Mutating a minibinder against a bacterial CRM domain

The surface this binder covers on its target, a bacterial CRM domain-containing protein, includes one face of a helix, a neighboring strand and the loops around them. It mixes small hydrophobic patches with polar and charged side chains. The binder, a helical protein of 94 residues, meets it mainly with its second and third helices. Every structure and outcome here comes from computation, with no assay behind it.

Target sequence: MKTETKKLSPKQRKKLRGMAHHYDPVVMIGKHGLSESVTQALSDALLSHELIKVKFQNFKDQKKEIALKVETTTKSHLVGLVGNIAIFYKQNPDPKKRKIDY

Starting design: QRELRRARRRFRRRIRRIRRLVRRAEEANPENAPNARNYQRYLDRAEDALPDTAAGYERLYDYLSDIFWNLLFLLRFARERREERREERRERRR

Folding the sequences together gives this model.
């Protein structure tokens, strides 16, 4: 069984998307895809904010594939992908720093 | 040796420019400041581990390029929000 990351229910995903509705994107994934510096930025942004928006630039059909790769690489949850915007969630491992009730 | 020295000098000019962008991005939006600040650490690590080959510098430039584009993205977004606030203020003032 390859489930190293717990799955979120549809209800949990909907709640997280609602919380992120007015968020600004904080990381852009450009022509180099999920490069080393982008991966570092994603992991650090998730640690700081738990729930983030990410913008894709210059992609047509690869956005879902890259978004799923972000999930496995950062051990986060893809909770939404609409147009060029993806939303990711990762609970902070320190309970005192958790801000999101899902 | 001469090519490595030239490559290192070009790197120093580029990273100095990127560090200025980090500071601007940090100041432009408090919500993005932690993300912008992380780039200073990435740049510090790059400076502490400079390569000794041309191929190494090419990989380093690609690494810096992604940082540069992300910082421009953050700055562009912050500028657009400032212009939205300026238009709102102008509409209330005459």
């Amino acid at each position: 069984m390859k489930t190293e990351t717990k799955k979120l229910s549809p209800k949990q995903r909907k709640k997280l998307r609602g919380m992120a509705h007015h968020y600004d994107p904080v990381v852009m994934i450009g022509k180099h895809g999920l490069s080393e510096s982008v991966t570092q930025a994603l992991s650090d942004a998730l640690l700081s904010h738990e729930l983030i928006k990410v913008k894709f630039q210059n992609f047509k059909d690869q956005k879902k594939e890259i978004a799923l790769k972000v999930e496995t690489t950062t051990k986060s949850h893809l909770v939404g992908l609409v147009g060029n915007i993806a939303i990711f969630y990762k609970q902070n491992p320190d309970p005192k720093k958790r801000k999101i009730d899902y | 040796q001469r090519e490595l020295r030239r490559a290192r000098r070009r790197f120093r000019r580029r990273i100095r420019r990127i560090r200025r962008l980090v500071r601007r991005a940090e100041e432009a939006n408090p919500e993005n400041a932690p993300n912008a600040r992380n780039y200073q650490r990435y740049l510090d690590r790059a400076e502490d581990a400079l390569p000794d080959t041309a191929a190494g510098y090419e990989r380093l430039y690609d690494y810096l390029s992604d940082i540069f584009w992300n910082l421009l993205f953050l700055l562009r977004f912050a500028r657009e929000r400032r212009e939205e606030r300026r238009e709102e203020r102008r509409e209330r003032r005459r």

Mutations always refer to the binder. Each design is made from the current lead and compared with it, beginning with the starting design.

Problem: What happens with E31→L/N35→Q/Y63→A, which changes a loop, helix 2 and helix 3?

Solution: The design is far less likely to bind, by the model. In the lead, binder E31 lies near the like-charged target D24, binder N35 touches target V26, and binder Y63 lies against target E36, S37 and Q40, hydrogen bonding to Q40. The mutant has no reliable pose, and this design cannot show which mutation is responsible.

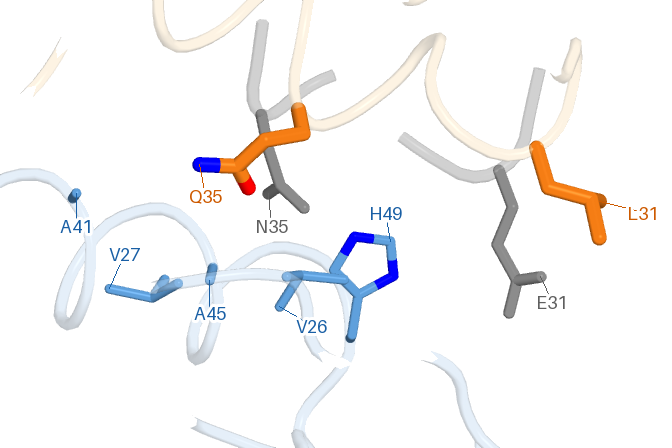
N35→Q and E31→L near target V26, V27, A41, A45 and H49, with old side chains gray, new ones orange and target residues blue. Only one of the repeated predictions is pictured each time, with dashes for its possible hydrogen bonds; the text follows the consensus of the predictions, so the two can differ.

Problem: How does D62→E/S65→D/E84→R, all in helix 3, fare?

Solution: Computed binding stays about level, so the lead is kept. Binder position 62 loses a faint contact with target H32, the new D65 only grazes target K31 and H32, and the new R84 just reaches target D24. These positions seem too peripheral to matter much.

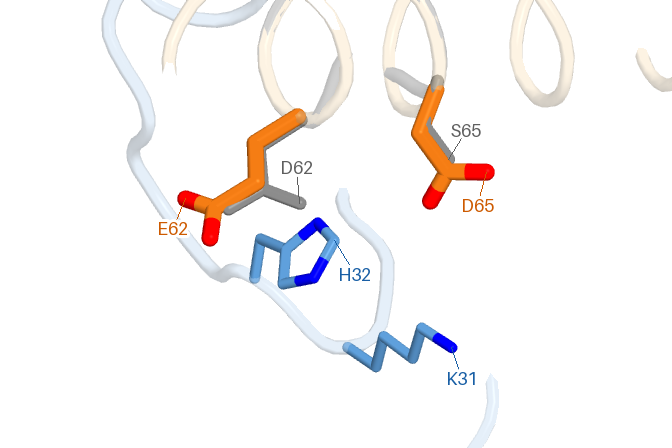
S65→D and D62→E beside target K31 and H32.

Problem: What does Y63→S do in helix 3?

Solution: It is predicted to destabilize the complex severely, leaving no dependable pose. Serine retains a hydroxyl, but is probably too short to replace the ring's coverage of target E36, S37 and Q40 or its hydrogen bond to Q40.

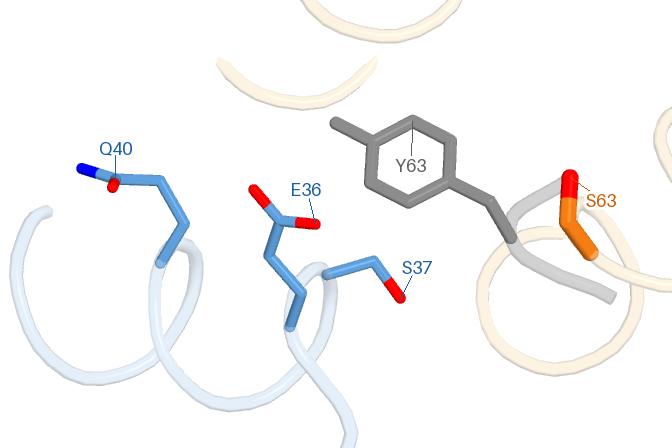
Y63→S with target E36, S37 and Q40.

Problem: What is the effect of Y42→L in helix 2?

Solution: Computed binding goes down. Leucine still rests on target Q40 and A41, but loses the tyrosine's hydrogen bonds to target D44 and the Q40 backbone. New bonds from binder N38 to target S48 and from the binder Y63 backbone to target S37 apparently fail to compensate.

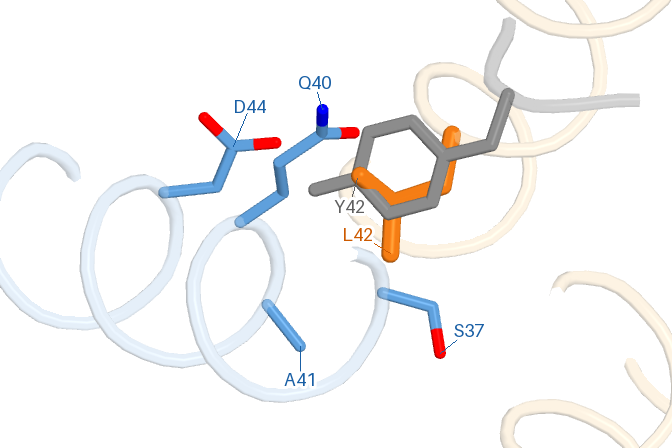
Y42→L among target S37, Q40, A41 and D44.

Problem: How does the loop mutation N29→L affect binding?

Solution: It is predicted to impair binding greatly, and the model cannot place the binder with confidence. Binder N29 only brushes target D24, so its contacts do not explain the loss. The asparagine may help shape the binder's loop.

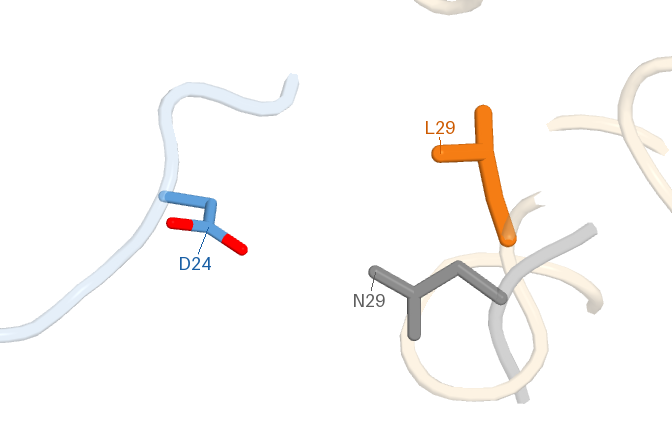
N29→L near target D24.

Problem: What follows from I67→L in helix 3?

Solution: The model finds this design much less likely to bind and gives no reliable pose. Binder I67 sits against target S37. Leucine has the same size and hydrophobicity but branches farther from the backbone, which suggests that shape matters here.

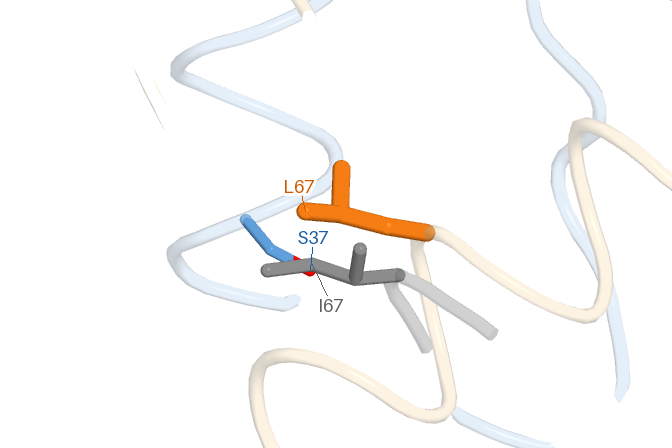
I67→L next to target S37.

Problem: What does E31→K/P34→D/R41→F, in the loop and helix 2, do?

Solution: It is predicted to strengthen binding and becomes the current lead. Binder K31 removes the like-charge pairing with target D24, touching D24 and H49 only lightly. Binder D34 lies against target H49 and hydrogen bonds to it, where proline had no stable contact, and binder N32 now meets target V26. Binder F41 gives up arginine's salt bridge to target D44 and makes no lasting contact. Charge relief and the new bond plausibly outweigh that loss, though no single mutation can be credited.

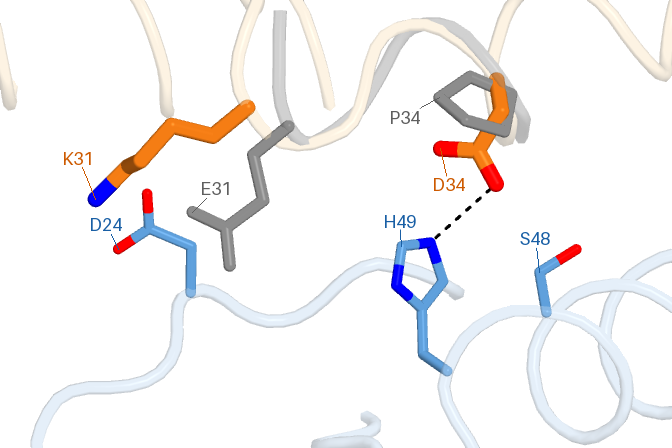
P34→D and E31→K with target D24, S48 and H49.

Problem: What does Y63→S do in this new lead?

Solution: Computed binding again falls sharply. The tyrosine's contacts with target E36, S37 and Q40 give way to an uncertain pose, so the lead's new contacts elsewhere do not appear to substitute for them.

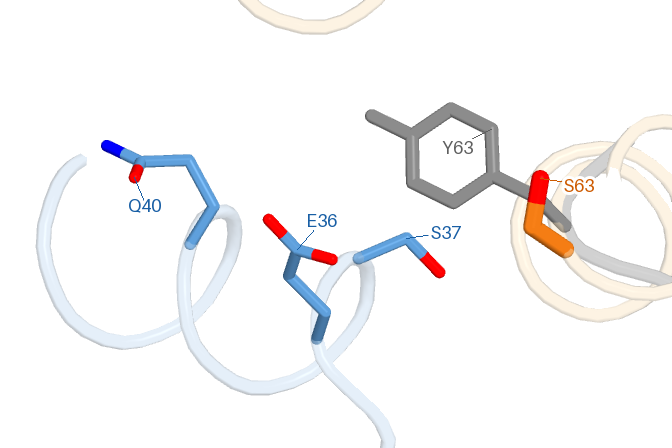
Y63→S beside target E36, S37 and Q40.

Problem: What about Y63→H at the same position?

Solution: This is predicted to weaken binding greatly, with no trustworthy pose. Histidine is aromatic and can hydrogen bond, but it is shorter and more polar than tyrosine. It probably cannot both cover target E36 and S37 and bond to target Q40.

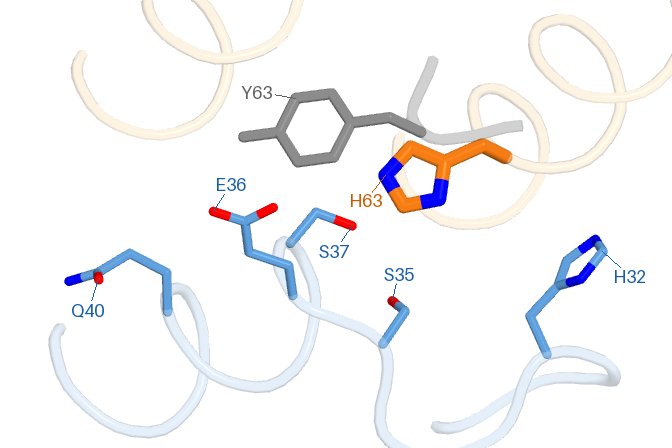
Y63→H with target H32, S35, E36, S37 and Q40.

Problem: How does the charge reversal R76→D in helix 3 fare?

Solution: Predicted binding is essentially unchanged, and the lead stays. Binder R76 sits near the positive target K55. Aspartate removes that pairing but forms no persistent contact, perhaps because it is too short to reach.

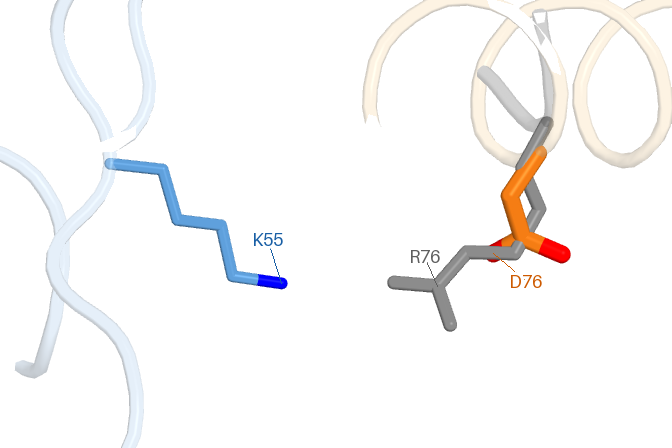
R76→D near target K55.

Problem: What is the effect of F77→V in helix 3?

Solution: It is predicted to stabilize the complex, and this design becomes the current lead. Phenylalanine lies against target D24 and P25, whereas valine keeps only D24. Binder F73, one turn away, gains a contact with target V27, so the smaller side chain may let the helix settle better against the strand.

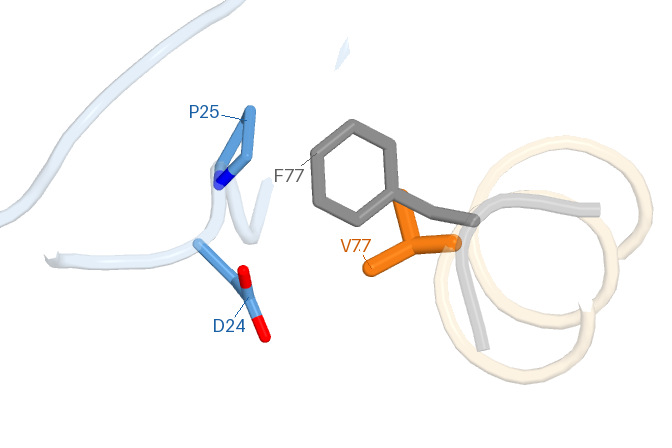
F77→V beside target D24 and P25.

Problem: What does W69→A do in helix 3?

Solution: Computed binding hardly moves, and the mutation is not kept. Tryptophan and alanine both merely skim target M28, so the large ring seems to contribute little to the interface.

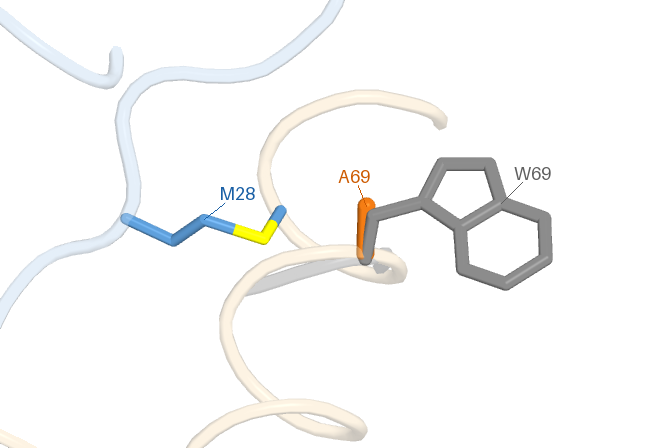
W69→A near target M28.

Problem: What happens with N35→D/N38→F/F73→D, spanning helices 2 and 3?

Solution: The combination is predicted to destabilize the complex greatly, and the binder takes a different pose. Binder D35 leaves target V26 for M28 and a salt bridge with K55. Binder F38 covers target P25 through M28, where asparagine only grazed target D44. At binder position 73, contacts with target P25, V27, M28 and K55 give way to a salt bridge with target K31 and a hydrogen bond to target N58. Aspartate likely suits the original hydrophobic patch poorly, but the three effects cannot be separated.

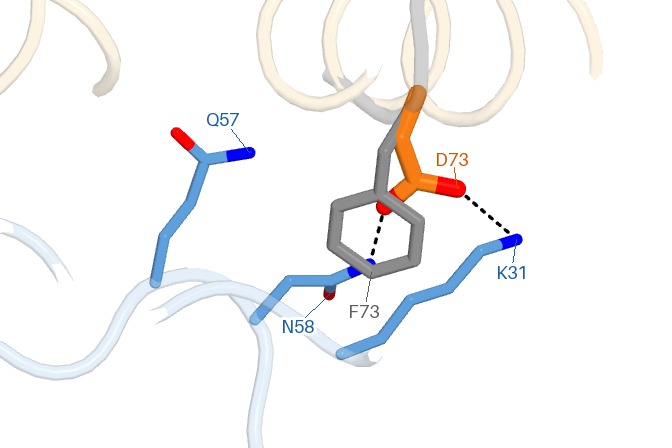
F73→D with target K31, Q57 and N58, the old binder overlaid on the new pose.

Problem: How does Y42→F/D62→E/E84→R, in helices 2 and 3, compare with the lead?

Solution: Computed binding drops steeply. Binder F42 still lies on target Q40, A41 and D44 but forms neither of the tyrosine's hydrogen bonds. Binder R84 gains a salt bridge to target D24 as binder R81 loses its packing there, and position 62 stays out of contact. The other two mutations were part of an earlier neutral design, so suspicion falls on Y42→F.

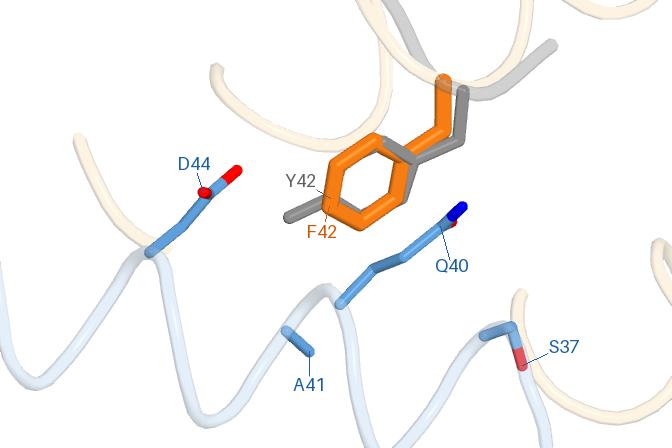
Y42→F with target S37, Q40, A41 and D44.

Problem: What does D34→P/Y39→I/R45→H, all in helix 2, do?

Solution: By the model, the design is far less likely to bind. Restoring proline trades the hydrogen bond to target H49 for a contact with target S48, while binder positions 39 and 45 lose light contacts with target A41 and Q40, respectively. Binder N35 leaves target V26, and binder Y42 loses its hold on target Q40. Despite new bonds from binder N38 to target D44 and binder D66 to target S37, helix 2 seems less well seated, with no one mutation clearly at fault.

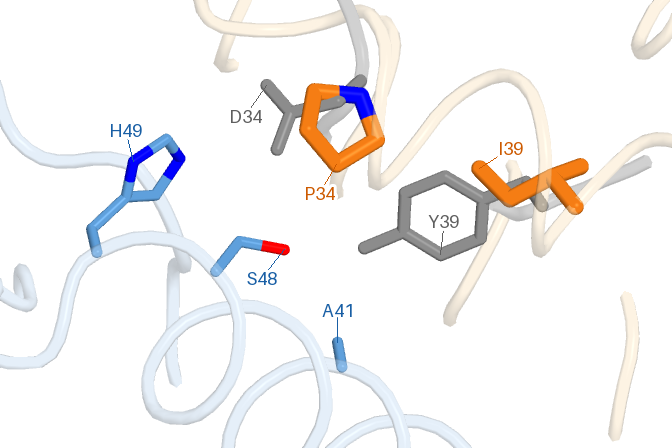
D34→P and Y39→I near target A41, S48 and H49.

Problem: What is the effect of N35→M in helix 2?

Solution: Predicted binding remains about the same, so the lead is retained. Methionine keeps the contact with target V26 and also reaches target A45, while binder Y42 adds a hydrogen bond to the target A41 backbone. The site accepts a longer hydrophobic side chain, but the extra contacts bring no clear gain.

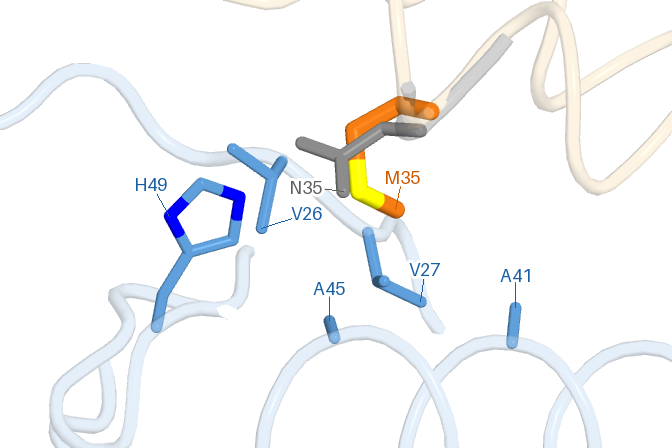
N35→M among target V26, V27, A41, A45 and H49.

Problem: What does Y42→F do on its own?

Solution: It is predicted to impair binding severely. Without the hydroxyl, the bonds to target D44 and the Q40 backbone vanish, and the ring shifts onto target S37 and Q40. Binder D34 loses its bond to target H49 and binder Y63 loses target Q40, though binder D66 gains a contact with target V38. Together with the leucine result, this suggests that the hydroxyl holds the interface in register.

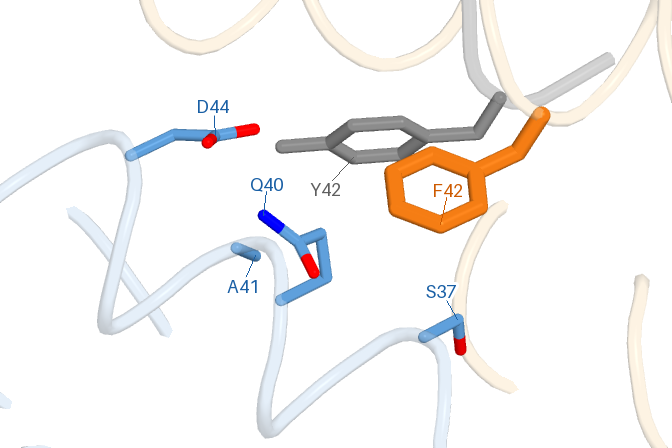
Y42→F alongside target S37, Q40, A41 and D44.

Problem: How does Y63→V in helix 3 fare?

Solution: Computed binding goes down by a wide margin. Valine only grazes target S37, losing the tyrosine's contacts with target E36 and Q40. Binder Y42 moves toward target E36 and S37, giving up target A41 and both original hydrogen bonds, while binder N38 meets target D44. The two tyrosines appear to position each other.

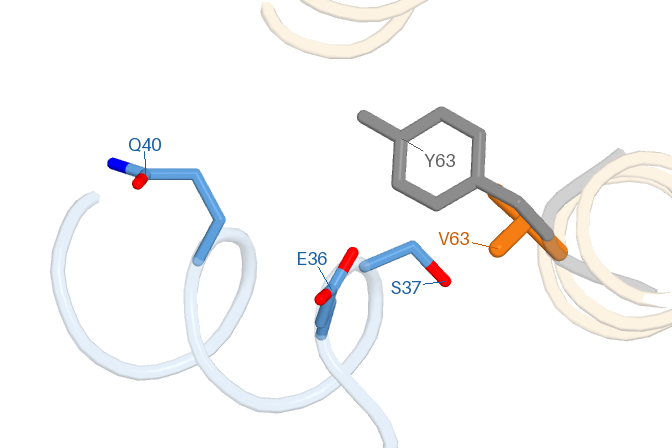
Y63→V with target E36, S37 and Q40.

The best design overall carries E31→K/P34→D/R41→F/F77→V. It is predicted to bind far more strongly than the starting design, with a confidently modelled interface.

Final design: QRELRRARRRFRRRIRRIRRLVRRAEEANPKNADNARNYQFYLDRAEDALPDTAAGYERLYDYLSDIFWNLLFLLRVARERREERREERRERRR

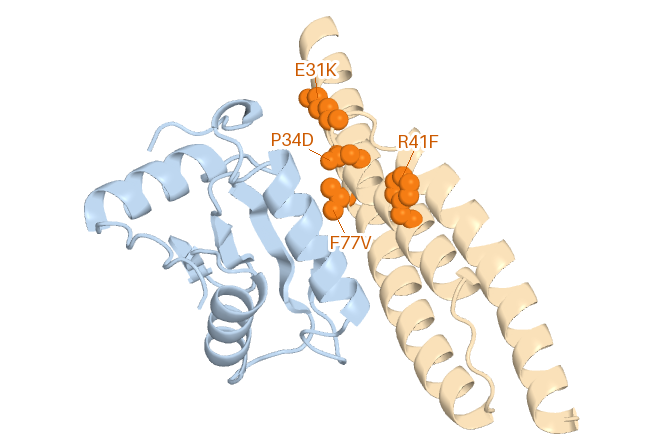
The final complex, with the target pale blue, the binder pale orange and side chains that differ from the start shown as orange spheres.

For this target, the predictions favor two binder tyrosines against the target helix: Y42, hydrogen bonding to D44 and the Q40 backbone, and Y63, covering E36, S37 and Q40. Every replacement tried at either position lowers computed binding. Beside them, binder position 67 favors isoleucine over leucine against target S37.

Along the target strand and its preceding loop, the favored design places binder F73 on target P25, V27, M28 and K55, binder L74 on target V26, and a compact valine at binder position 77. Polar contacts surround these: binder D66 with target H32 and S35, binder N70 with the target M28 backbone, and binder R81 with target D24. Binder D66, N70, L74 and R81 are never mutated, so their roles rest on the modelled structure alone. Binder K31 near target D24 and binder D34 at target H49 are favored as part of a set with F41.

The predictions argue against removing the Y42 hydroxyl, shrinking Y63 or putting leucine at binder position 29, and less certainly against an acid at position 73. The substitutions tried at binder positions 62, 65, 69, 76 and 84, like methionine at 35, show no predicted benefit.